# Reading an antibody interface with an Anaerofustis tail assembly chaperone

The target was a tail assembly chaperone from Anaerofustis, or possibly one domain of it. The site was largely helical, bordered by a loop and the N-terminal strand, and the binder was an antibody Fv.

Target sequence: MLEINGKTYELKYTVGRIRMIEDTLGISLMATMVNANGMLSTSQLCNFIAFGLKENGKDYVDFNEGIKIADELLEKKGYANITTTVIEAIQRDCPFFFQAD

Starting Fv: VH: EVQLQESGPSLVKPSQTLSLTCSVTGDSLSRFLWSWIRKFPGNKLEYMGYIFYNGSTNYHPSLKSRISITRDTSKNQYYLQLNSVTTEDTATYYCASRIPPVWGAGTTVTVSS VL: DIVLTQSPATLSVTPGDSVSLSCRASQSVDNFLHWYQQKSHESPRLLIKYASESLSGIPSRFSGSGSGTDFTLSINSVETEDFGMYFCQQSDNFPYTFGGGTKLEIK

The predicted pose of the binder on its target:
């Protein structure tokens, strides 16, 4: 759970939500993880944040609000920190992307 | 479950380079963030820096001129080099993964003549 | 650099007491504030992440609260195994920094 400017959010990536994000963006999360060493472009990262943010106890935030929050997070906390946070949330919600032997 | 184990010398002379290795099992260096943290006598902790899974690094400003963090993904190891050490670099050195970090066992390094 | 000030420096208690440890940041860190326990001859152990998030395998007597600049780690009914050092750490802005620690000791 993240608190940003006094409001509480969570990143939530159900399988259905991931599929919606991939279809909307025209990308494959798995191909990005394999082919780009898990490097999301700034645009991709911001979109994953924007589509993944839920205000605590409520529905997913509006896309324009989500993008504003994503921009602020990257500017304040940095790419490496926020990418790690997003990937950990995806790993928590969709562990099949991160198989171990 | 990730395990981190530091190795290297326990004694280094002033002006020399401190070189430490972190051996990682249970996770891959191709993911997340890998860092070095040290604890001085008197319980002060310092986050020295990290190497991100894309190979980029970020270093504490006070160390930037003399620190290097590198990795060998084929060995699943990453490394600390700290140049031109003084007695003020005497500390317990930890490798750690992620933010917030999961810590290794730690290795104590003394810098003295 | 964001300075984290922990108080008190030492807290002497009897097992069974409930205690609160303070961490104050020099500027807002939102809830990017984490708590560690370090016992003698051990590495630090993560207790609470993001100010208040509980972790699997950590006893429920540990809880965290706060946001912005003021944070509290609470231990409800201290046990003998809880004595040691406690550190807060911020991950809001690099360089990441630690508080000076609070020593929890037996009275």
């Amino acid at each position: 759970m993240l608190e940003i400017n006094g409001k509480t959010y969570e990143l939530k990536y159900t399988v259905g939500r991931i599929r919606m994000i991939e279809d909307t963006l025209g990308i494959s999360l798995m191909a990005t993880m394999v082919n780009a060493n898990g490097m999301l472009s700034t645009s991709q990262l911001c979109n994953f944040i924007a589509f993944g943010l839920k205000e605590n106890g409520k529905d997913y935030v509006d896309f324009n609000e989500g993008i504003k929050i994503a921009d602020e997070l990257l500017e304040k906390k940095g790419y490496a920190n926020i990418t790690t946070t997003v990937i950990e949330a995806i790993q928590r919600d969709c562990p099949f992307f991160f198989q171990a032997d | 479950e990730v395990q981190l184990q530091e190795s290297g010398p326990s004694l280094v002379k002033p002006s020399q380079t401190l070189s430490l290795t972190c051996s990682v099992t249970g996770d891959s260096l191709s993911r997340f963030l890998w860092s070095w943290i040290r604890k001085f006598p008197g319980n002060k902790l310092e986050y020295m820096g990290y190497i991100f899974y894309n190979g980029s690094t970020n270093y504490h400003p006070s160390l930037k001129s003399r620190i290097s963090i590198t990795r060998d993904t084929s060995k699943n190891q990453y490394y600390l080099q700290l140049n031109s050490v003084t007695t003020e670099d005497t500390a317990t050195y930890y490798c750690a993964s992620r933010i917030p970090p999961v810590w290794g066992a730690g290795t104590t390094v003394t810098v003295s003549s | 650099d964001i300075v984290l000030t922990q108080s008190p420096a030492t807290l002497s208690v009897t097992p069974g007491d409930s205690v609160s440890l303070s961490c104050r940041a020099s500027q807002s860190v939102d809830n990017f504030l984490h708590w560690y326990q370090q016992k003698s001859h051990e590495s630090p152990r993560l207790l609470i992440k993001y100010a208040s998030e509980s972790l699997s395998g950590i006893p429920s007597r540990f809880s965290g609260s706060g946001s912005g600049t003021d944070f509290t780690l609470s231990i409800n009914s201290v046990e003998t195994e809880d004595f040691g050092m406690y550190f807060c750490q911020q991950s809001d802005n690099f360089p990441y920094t630690f508080g000076g620690g609070t020593k929890l000791e037996i009275k």

Every structure and binding outcome here was computed, and none was measured. HC and LC mark the antibody's heavy and light chains, and residues without a chain label belong to the target. Numbering is sequential along each chain and follows no antibody scheme. Each variant was made from the best design so far, the incumbent, and compared with it.

## The edges of CDR-L3 and CDR-H1

LC Y96N replaced a CDR-L3 tyrosine that only grazed target K77 and N81. Compared with the starting design, it produced looser predicted binding and was dropped. The variant could not be placed reliably on the target. Such faint original contacts did not explain the loss, although the ring may have supported neighbouring loops.

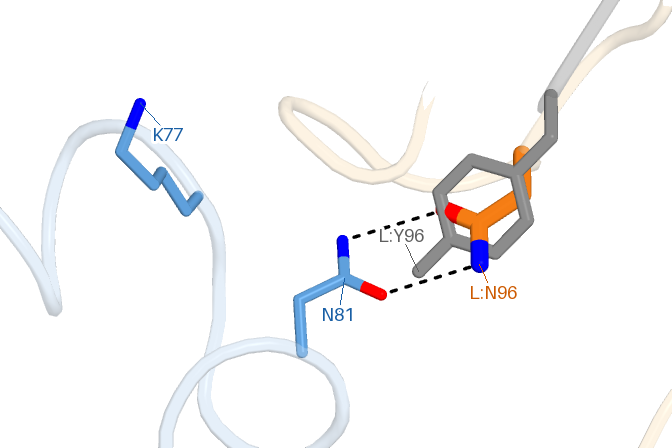
LC Y96N is shown with the old side chain gray, the new one orange, and target K77 and N81 blue. Dashes in these pictures mark polar contacts in a single prediction; the description keeps to bonds found in a majority of the models.

HC R31W replaced a CDR-H1 arginine that had no stable target contact. In this variant, predicted recognition was better, and it became the incumbent. The tryptophan lay against target M33 and F98, while HC F32 and HC R98 both reached Q91. A nonpolar ring probably suited this hydrophobic patch better than a charged group did.

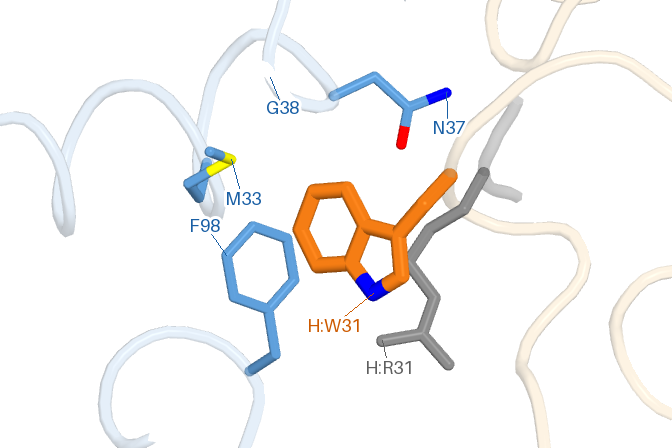
HC R31W is shown with target M33, N37, G38 and F98.

## The helical face and the N-terminal strand

HC F32S/F52Y changed two rings: the first had covered target T84, I87, E88 and Q91, and the second, in CDR-H2, M39, Y79, A80 and T83. When the pair was introduced, predicted binding was greatly weakened. The tyrosine kept all but M39, whereas the serine merely brushed T84. Lost cover over the helix was a plausible cause, though neither replacement was tested alone.

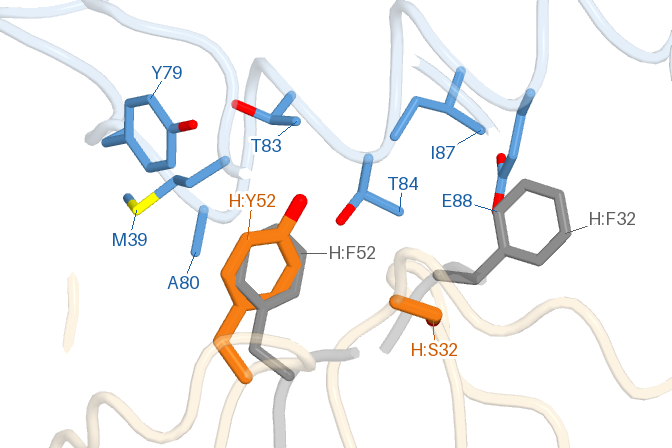
HC F32S/F52Y is shown with target M39, Y79, A80, T83, T84, I87 and E88.

HC Y50N/LC D30Q altered a CDR-H2 tyrosine resting on target A80 and a CDR-L1 aspartate salt-bridged to K77. Against the incumbent, it produced far looser predicted binding. No dependable pose emerged, and removing either the ring or the charge could have mattered.

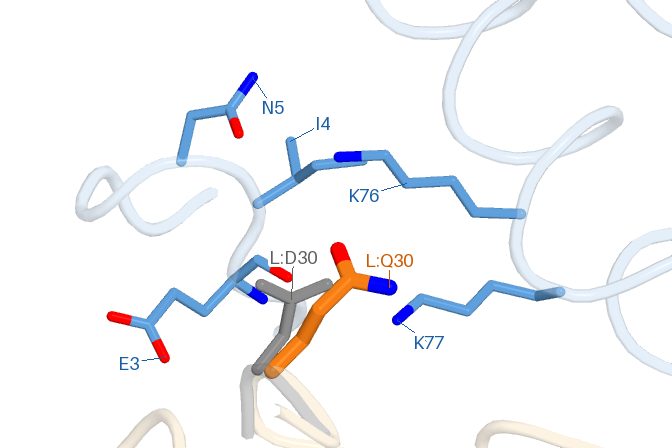
LC D30Q is overlaid on the earlier design's pose, with target E3, I4, N5, K76 and K77.

HC F52L/LC N31G replaced the ring over target M39, Y79, A80 and T83, and a CDR-L1 asparagine that touched L2 and E3 and hydrogen-bonded to the M1 and E3 backbone. Predicted recognition was far poorer. The model gave no trustworthy placement, perhaps because two separate anchors were disturbed together.

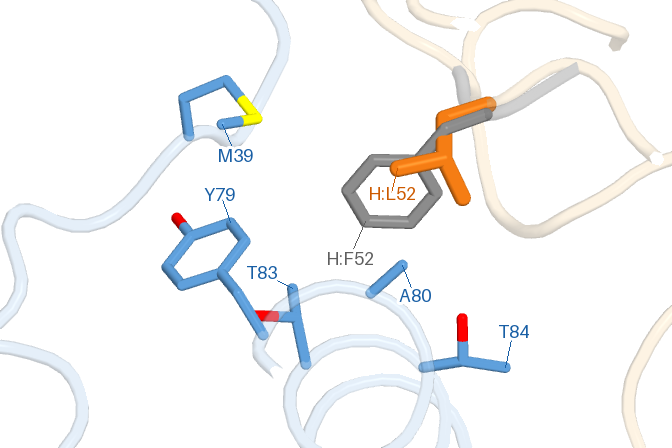
HC F52L is overlaid on the earlier design's pose, with target M39, Y79, A80, T83 and T84.

## Around target M39 and N81

HC N54G/LC S91R changed a CDR-H2 asparagine against target M39 and a CDR-L3 serine whose backbone bonded to N81. With these replacements, predicted binding was essentially unchanged, and the incumbent stayed. The glycine scarcely reached M39 and several HC contacts shifted, but the arginine kept the N81 bond. That bond used the main chain, which may explain the tolerance.

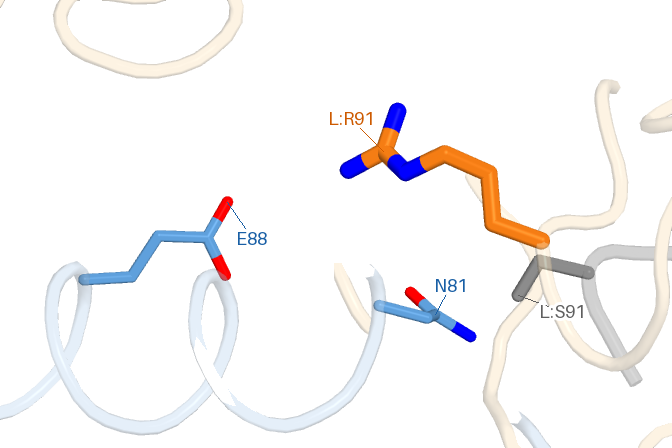
LC S91R is shown with target N81 and E88.

HC I99L/LC F32W altered a CDR-H3 isoleucine against target N81 and a CDR-L1 ring against L2 and K77. The pair produced tighter predicted binding than the incumbent and was carried forward. The leucine still met N81. The tryptophan kept the old contacts, reached I82 and hydrogen-bonded to the E3 backbone. Its larger ring and NH donor offered a likely explanation, but the leucine's share was not isolated.

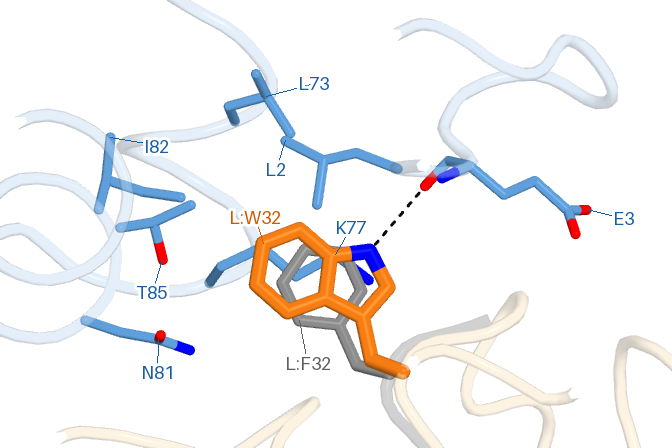
LC F32W is shown with target L2, E3, L73, K77, N81, I82 and T85.

LC F94Y added a hydroxyl to a CDR-L3 ring with no lasting target contact. Predicted recognition was intact but no better, so the replacement was not kept. The tyrosine also stayed clear of the target, consistent with a neutral change, although some CDR-H1 contacts lapsed.

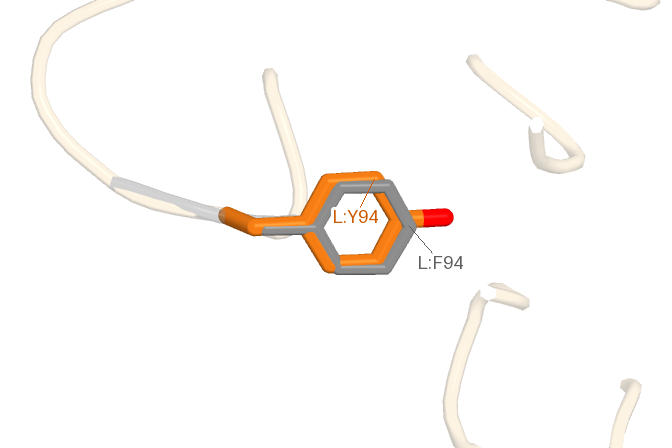
LC F94Y is shown with no target residue near enough to draw.

HC F52L/LC N31G was then tried on the newer incumbent, where the ring touched target Y79, A80 and T83 and the asparagine bonded to the M1 and E3 backbone. Predicted binding was weakened. The leucine lost T83, and the glycine lost M1, bonding only to E3 through its own backbone. Either loss could have contributed.

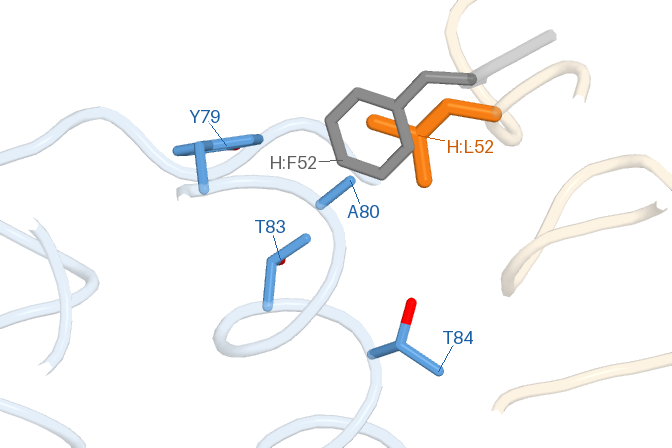
HC F52L is shown with target Y79, A80, T83 and T84.

HC L99Y/LC S91G changed two neighbours of target N81, one packed against it and one bonded to it through the backbone. Relative to the incumbent, this produced much looser predicted binding. The glycine kept its bond, but the tyrosine lay against E88 and Q91 instead, and HC W31 lost M33 and I87. The bulkier side chain may have displaced the heavy chain, though glycine's flexibility could also have counted.

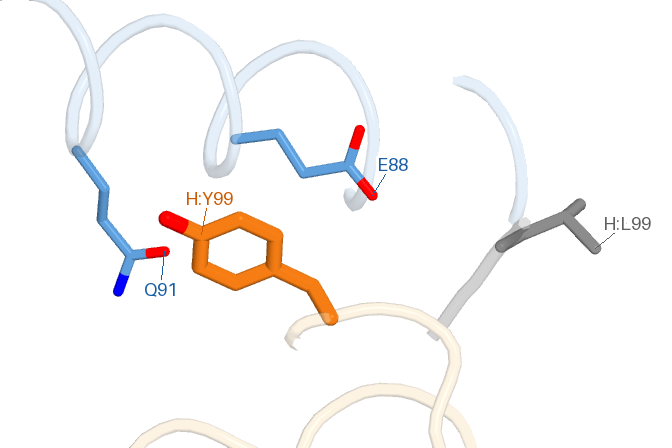
HC L99Y is shown with target E88 and Q91, with the old binder overlaid on the new pose.

## CDR-H1, CDR-L1 and their neighbours

HC W31L replaced the tryptophan that now touched target T32, M33 and I87 and bonded to the M33 backbone. Predicted recognition was about the same, and the incumbent kept its tryptophan. The leucine contacted M33, V34, I87 and F98, suggesting that hydrophobic cover mattered more here than the hydrogen bond.

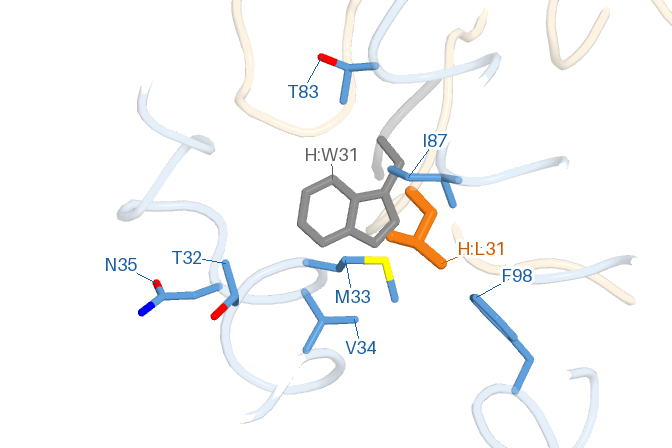
HC W31L is shown with target T32, M33, V34, N35, T83, I87 and F98.

HC F32H/LC N31Y changed the ring on target T84, I87 and E88 and the asparagine bonded to M1 and E3. When both were introduced, predicted binding was sharply weakened, with no reliable pose. Histidine may have been too polar for the helix, or tyrosine too large beside the strand.

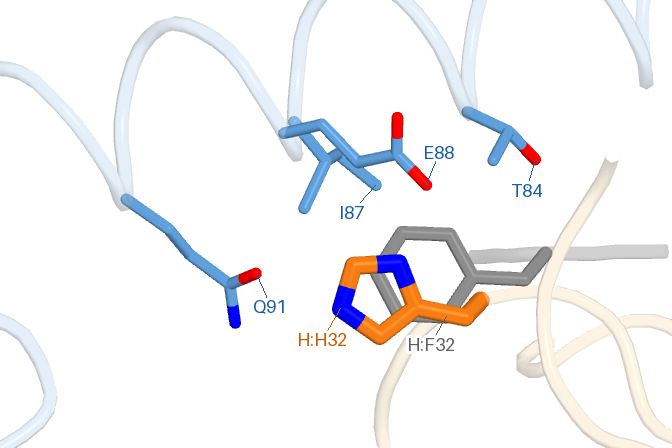
HC F32H is shown with target T84, I87, E88 and Q91.

HC W31R/LC W32Y replaced two tryptophans, one on target T32, M33 and I87, the other on L2, K77 and I82 and bonded to E3. This produced far looser predicted binding than the incumbent, and the complex could not be modelled confidently. The result fitted a preference for nonpolar side chains at HC position 31, but the tyrosine's part remained unknown.

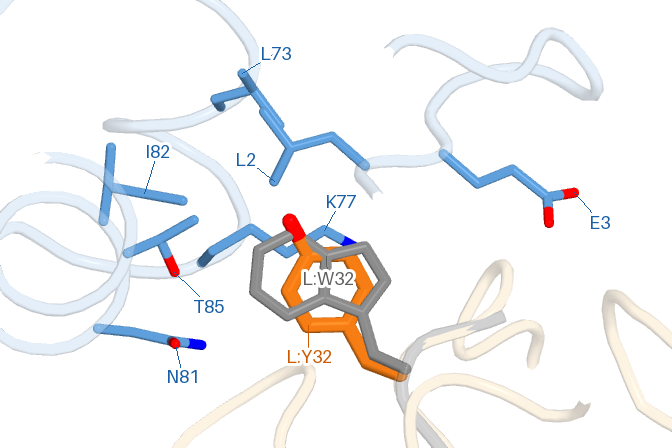
LC W32Y is shown with target L2, E3, L73, K77, N81, I82 and T85.

HC F52L/LC N31D revisited the ring on target Y79, A80 and T83 and the asparagine at M1 and E3. Predicted recognition was poorer. The leucine kept the ring's partners, while the aspartate lost the M1 bond and put negative charge beside E3. Repulsion was plausible, but every variant containing HC F52L had fared worse, so the leucine remained suspect too.

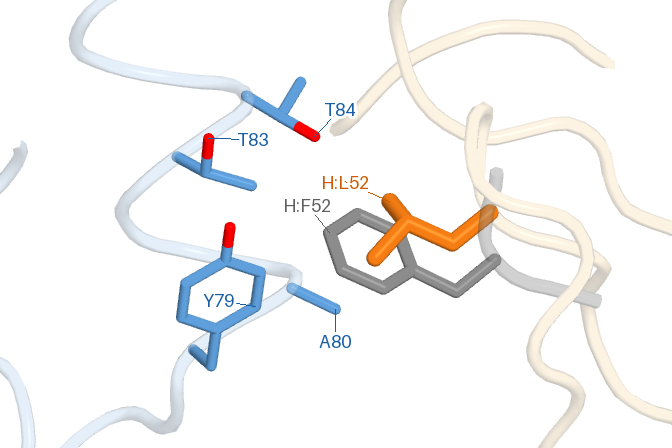
HC F52L is shown beside target Y79, A80, T83 and T84.

## The G38 loop and the helix around E88

HC Y53I/LC F94Y paired the earlier CDR-L3 replacement, at a position clear of the target, with a change to a CDR-H2 tyrosine that touched M39 and T83 and bonded to the L40 backbone. Predicted binding was improved, and both were carried forward. The isoleucine settled against N37 and G38, HC F52 regained M39, and LC Y94 still made no stable contact. Since LC F94Y alone had been neutral, HC Y53I probably drove the gain, perhaps by fitting the loop more closely.

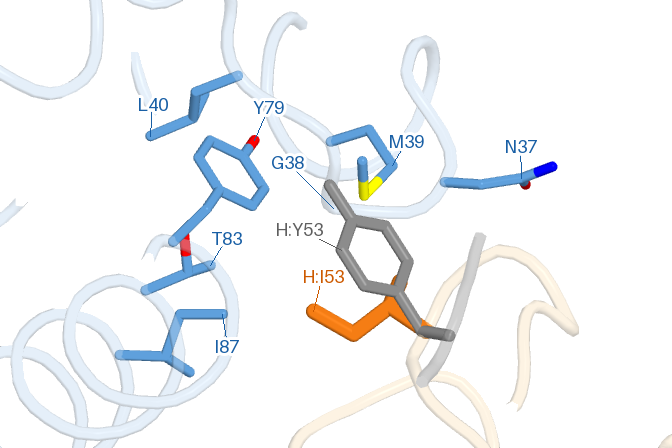
HC Y53I is shown with target N37, G38, M39, L40, Y79, T83 and I87.

HC F32T/LC Y96N replaced the ring on target T84, I87, E88 and Q91 and the tyrosine grazing N81. Compared with the incumbent, it produced looser predicted binding. The threonine hydrogen-bonded to E88, and the asparagine made no lasting contact. A polar bond may have been a poor exchange for broad packing, but LC Y96N had also been unfavourable alone.

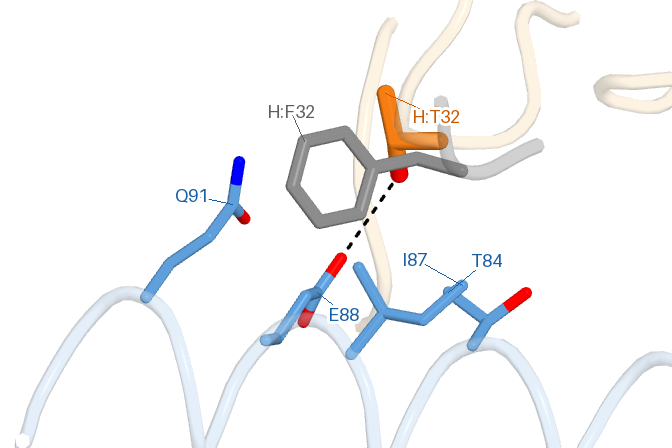
HC F32T is shown with target T84, I87, E88 and Q91.

HC P100I/LC Y96N changed a CDR-H3 proline with no stable target contact, along with the same tyrosine beside N81. Predicted recognition was poorer. The isoleucine only skimmed T84 and E88, the asparagine stayed out of contact, and HC W31 lost M33 and I87. Losing proline's rigidity may have mattered, or LC Y96N may have been enough.

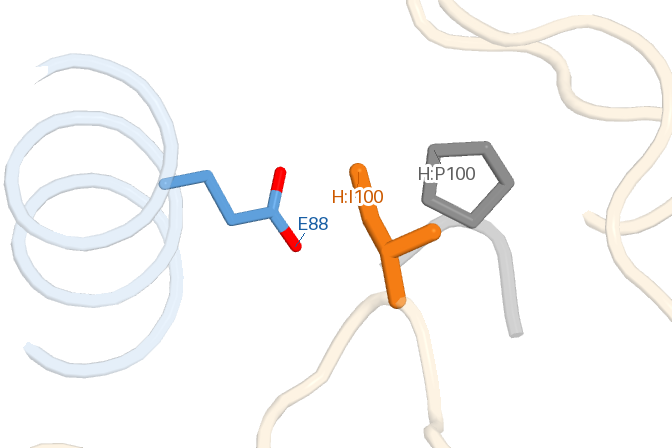
HC P100I is shown with target E88.

## What the target wants from a binder

The best design carried HC R31W/Y53I/I99L and LC F32W/F94Y. Its predicted binding was far better than that of the starting Fv, and its interface was modelled with moderate confidence.

Final Fv: VH: EVQLQESGPSLVKPSQTLSLTCSVTGDSLSWFLWSWIRKFPGNKLEYMGYIFINGSTNYHPSLKSRISITRDTSKNQYYLQLNSVTTEDTATYYCASRLPPVWGAGTTVTVSS VL: DIVLTQSPATLSVTPGDSVSLSCRASQSVDNWLHWYQQKSHESPRLLIKYASESLSGIPSRFSGSGSGTDFTLSINSVETEDFGMYFCQQSDNYPYTFGGGTKLEIK

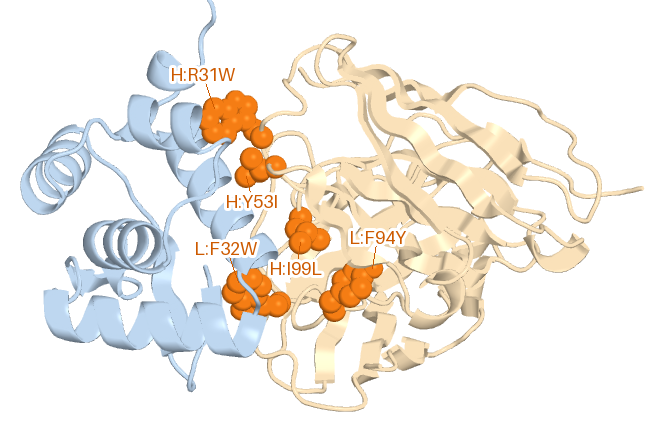
The final complex is shown with the target pale blue, the binder pale orange, and side chains that differ from the start as orange spheres.

On the heavy chain, the predictions favoured nonpolar cover: tryptophan or leucine at HC 31 over target M33 and I87, phenylalanines at HC 32 and HC 52 along the helix, isoleucine at HC 53 against the loop, and leucine at HC 99 beside N81.

On the light chain, they favoured packing combined with polar bonds: LC W32 between strand and helix, neutral LC N31 on the strand's backbone, and acidic LC D30 and LC D92 beside target K77. LC Y96 was best retained despite its slight contact.

The clearest choices to avoid were arginine at HC 31 and asparagine at LC 96. On the weaker evidence of paired replacements, the predictions also disfavoured small or polar residues at HC 32, leucine at HC 52, tyrosine at HC 99, and giving up HC Y50, LC D30 or LC N31.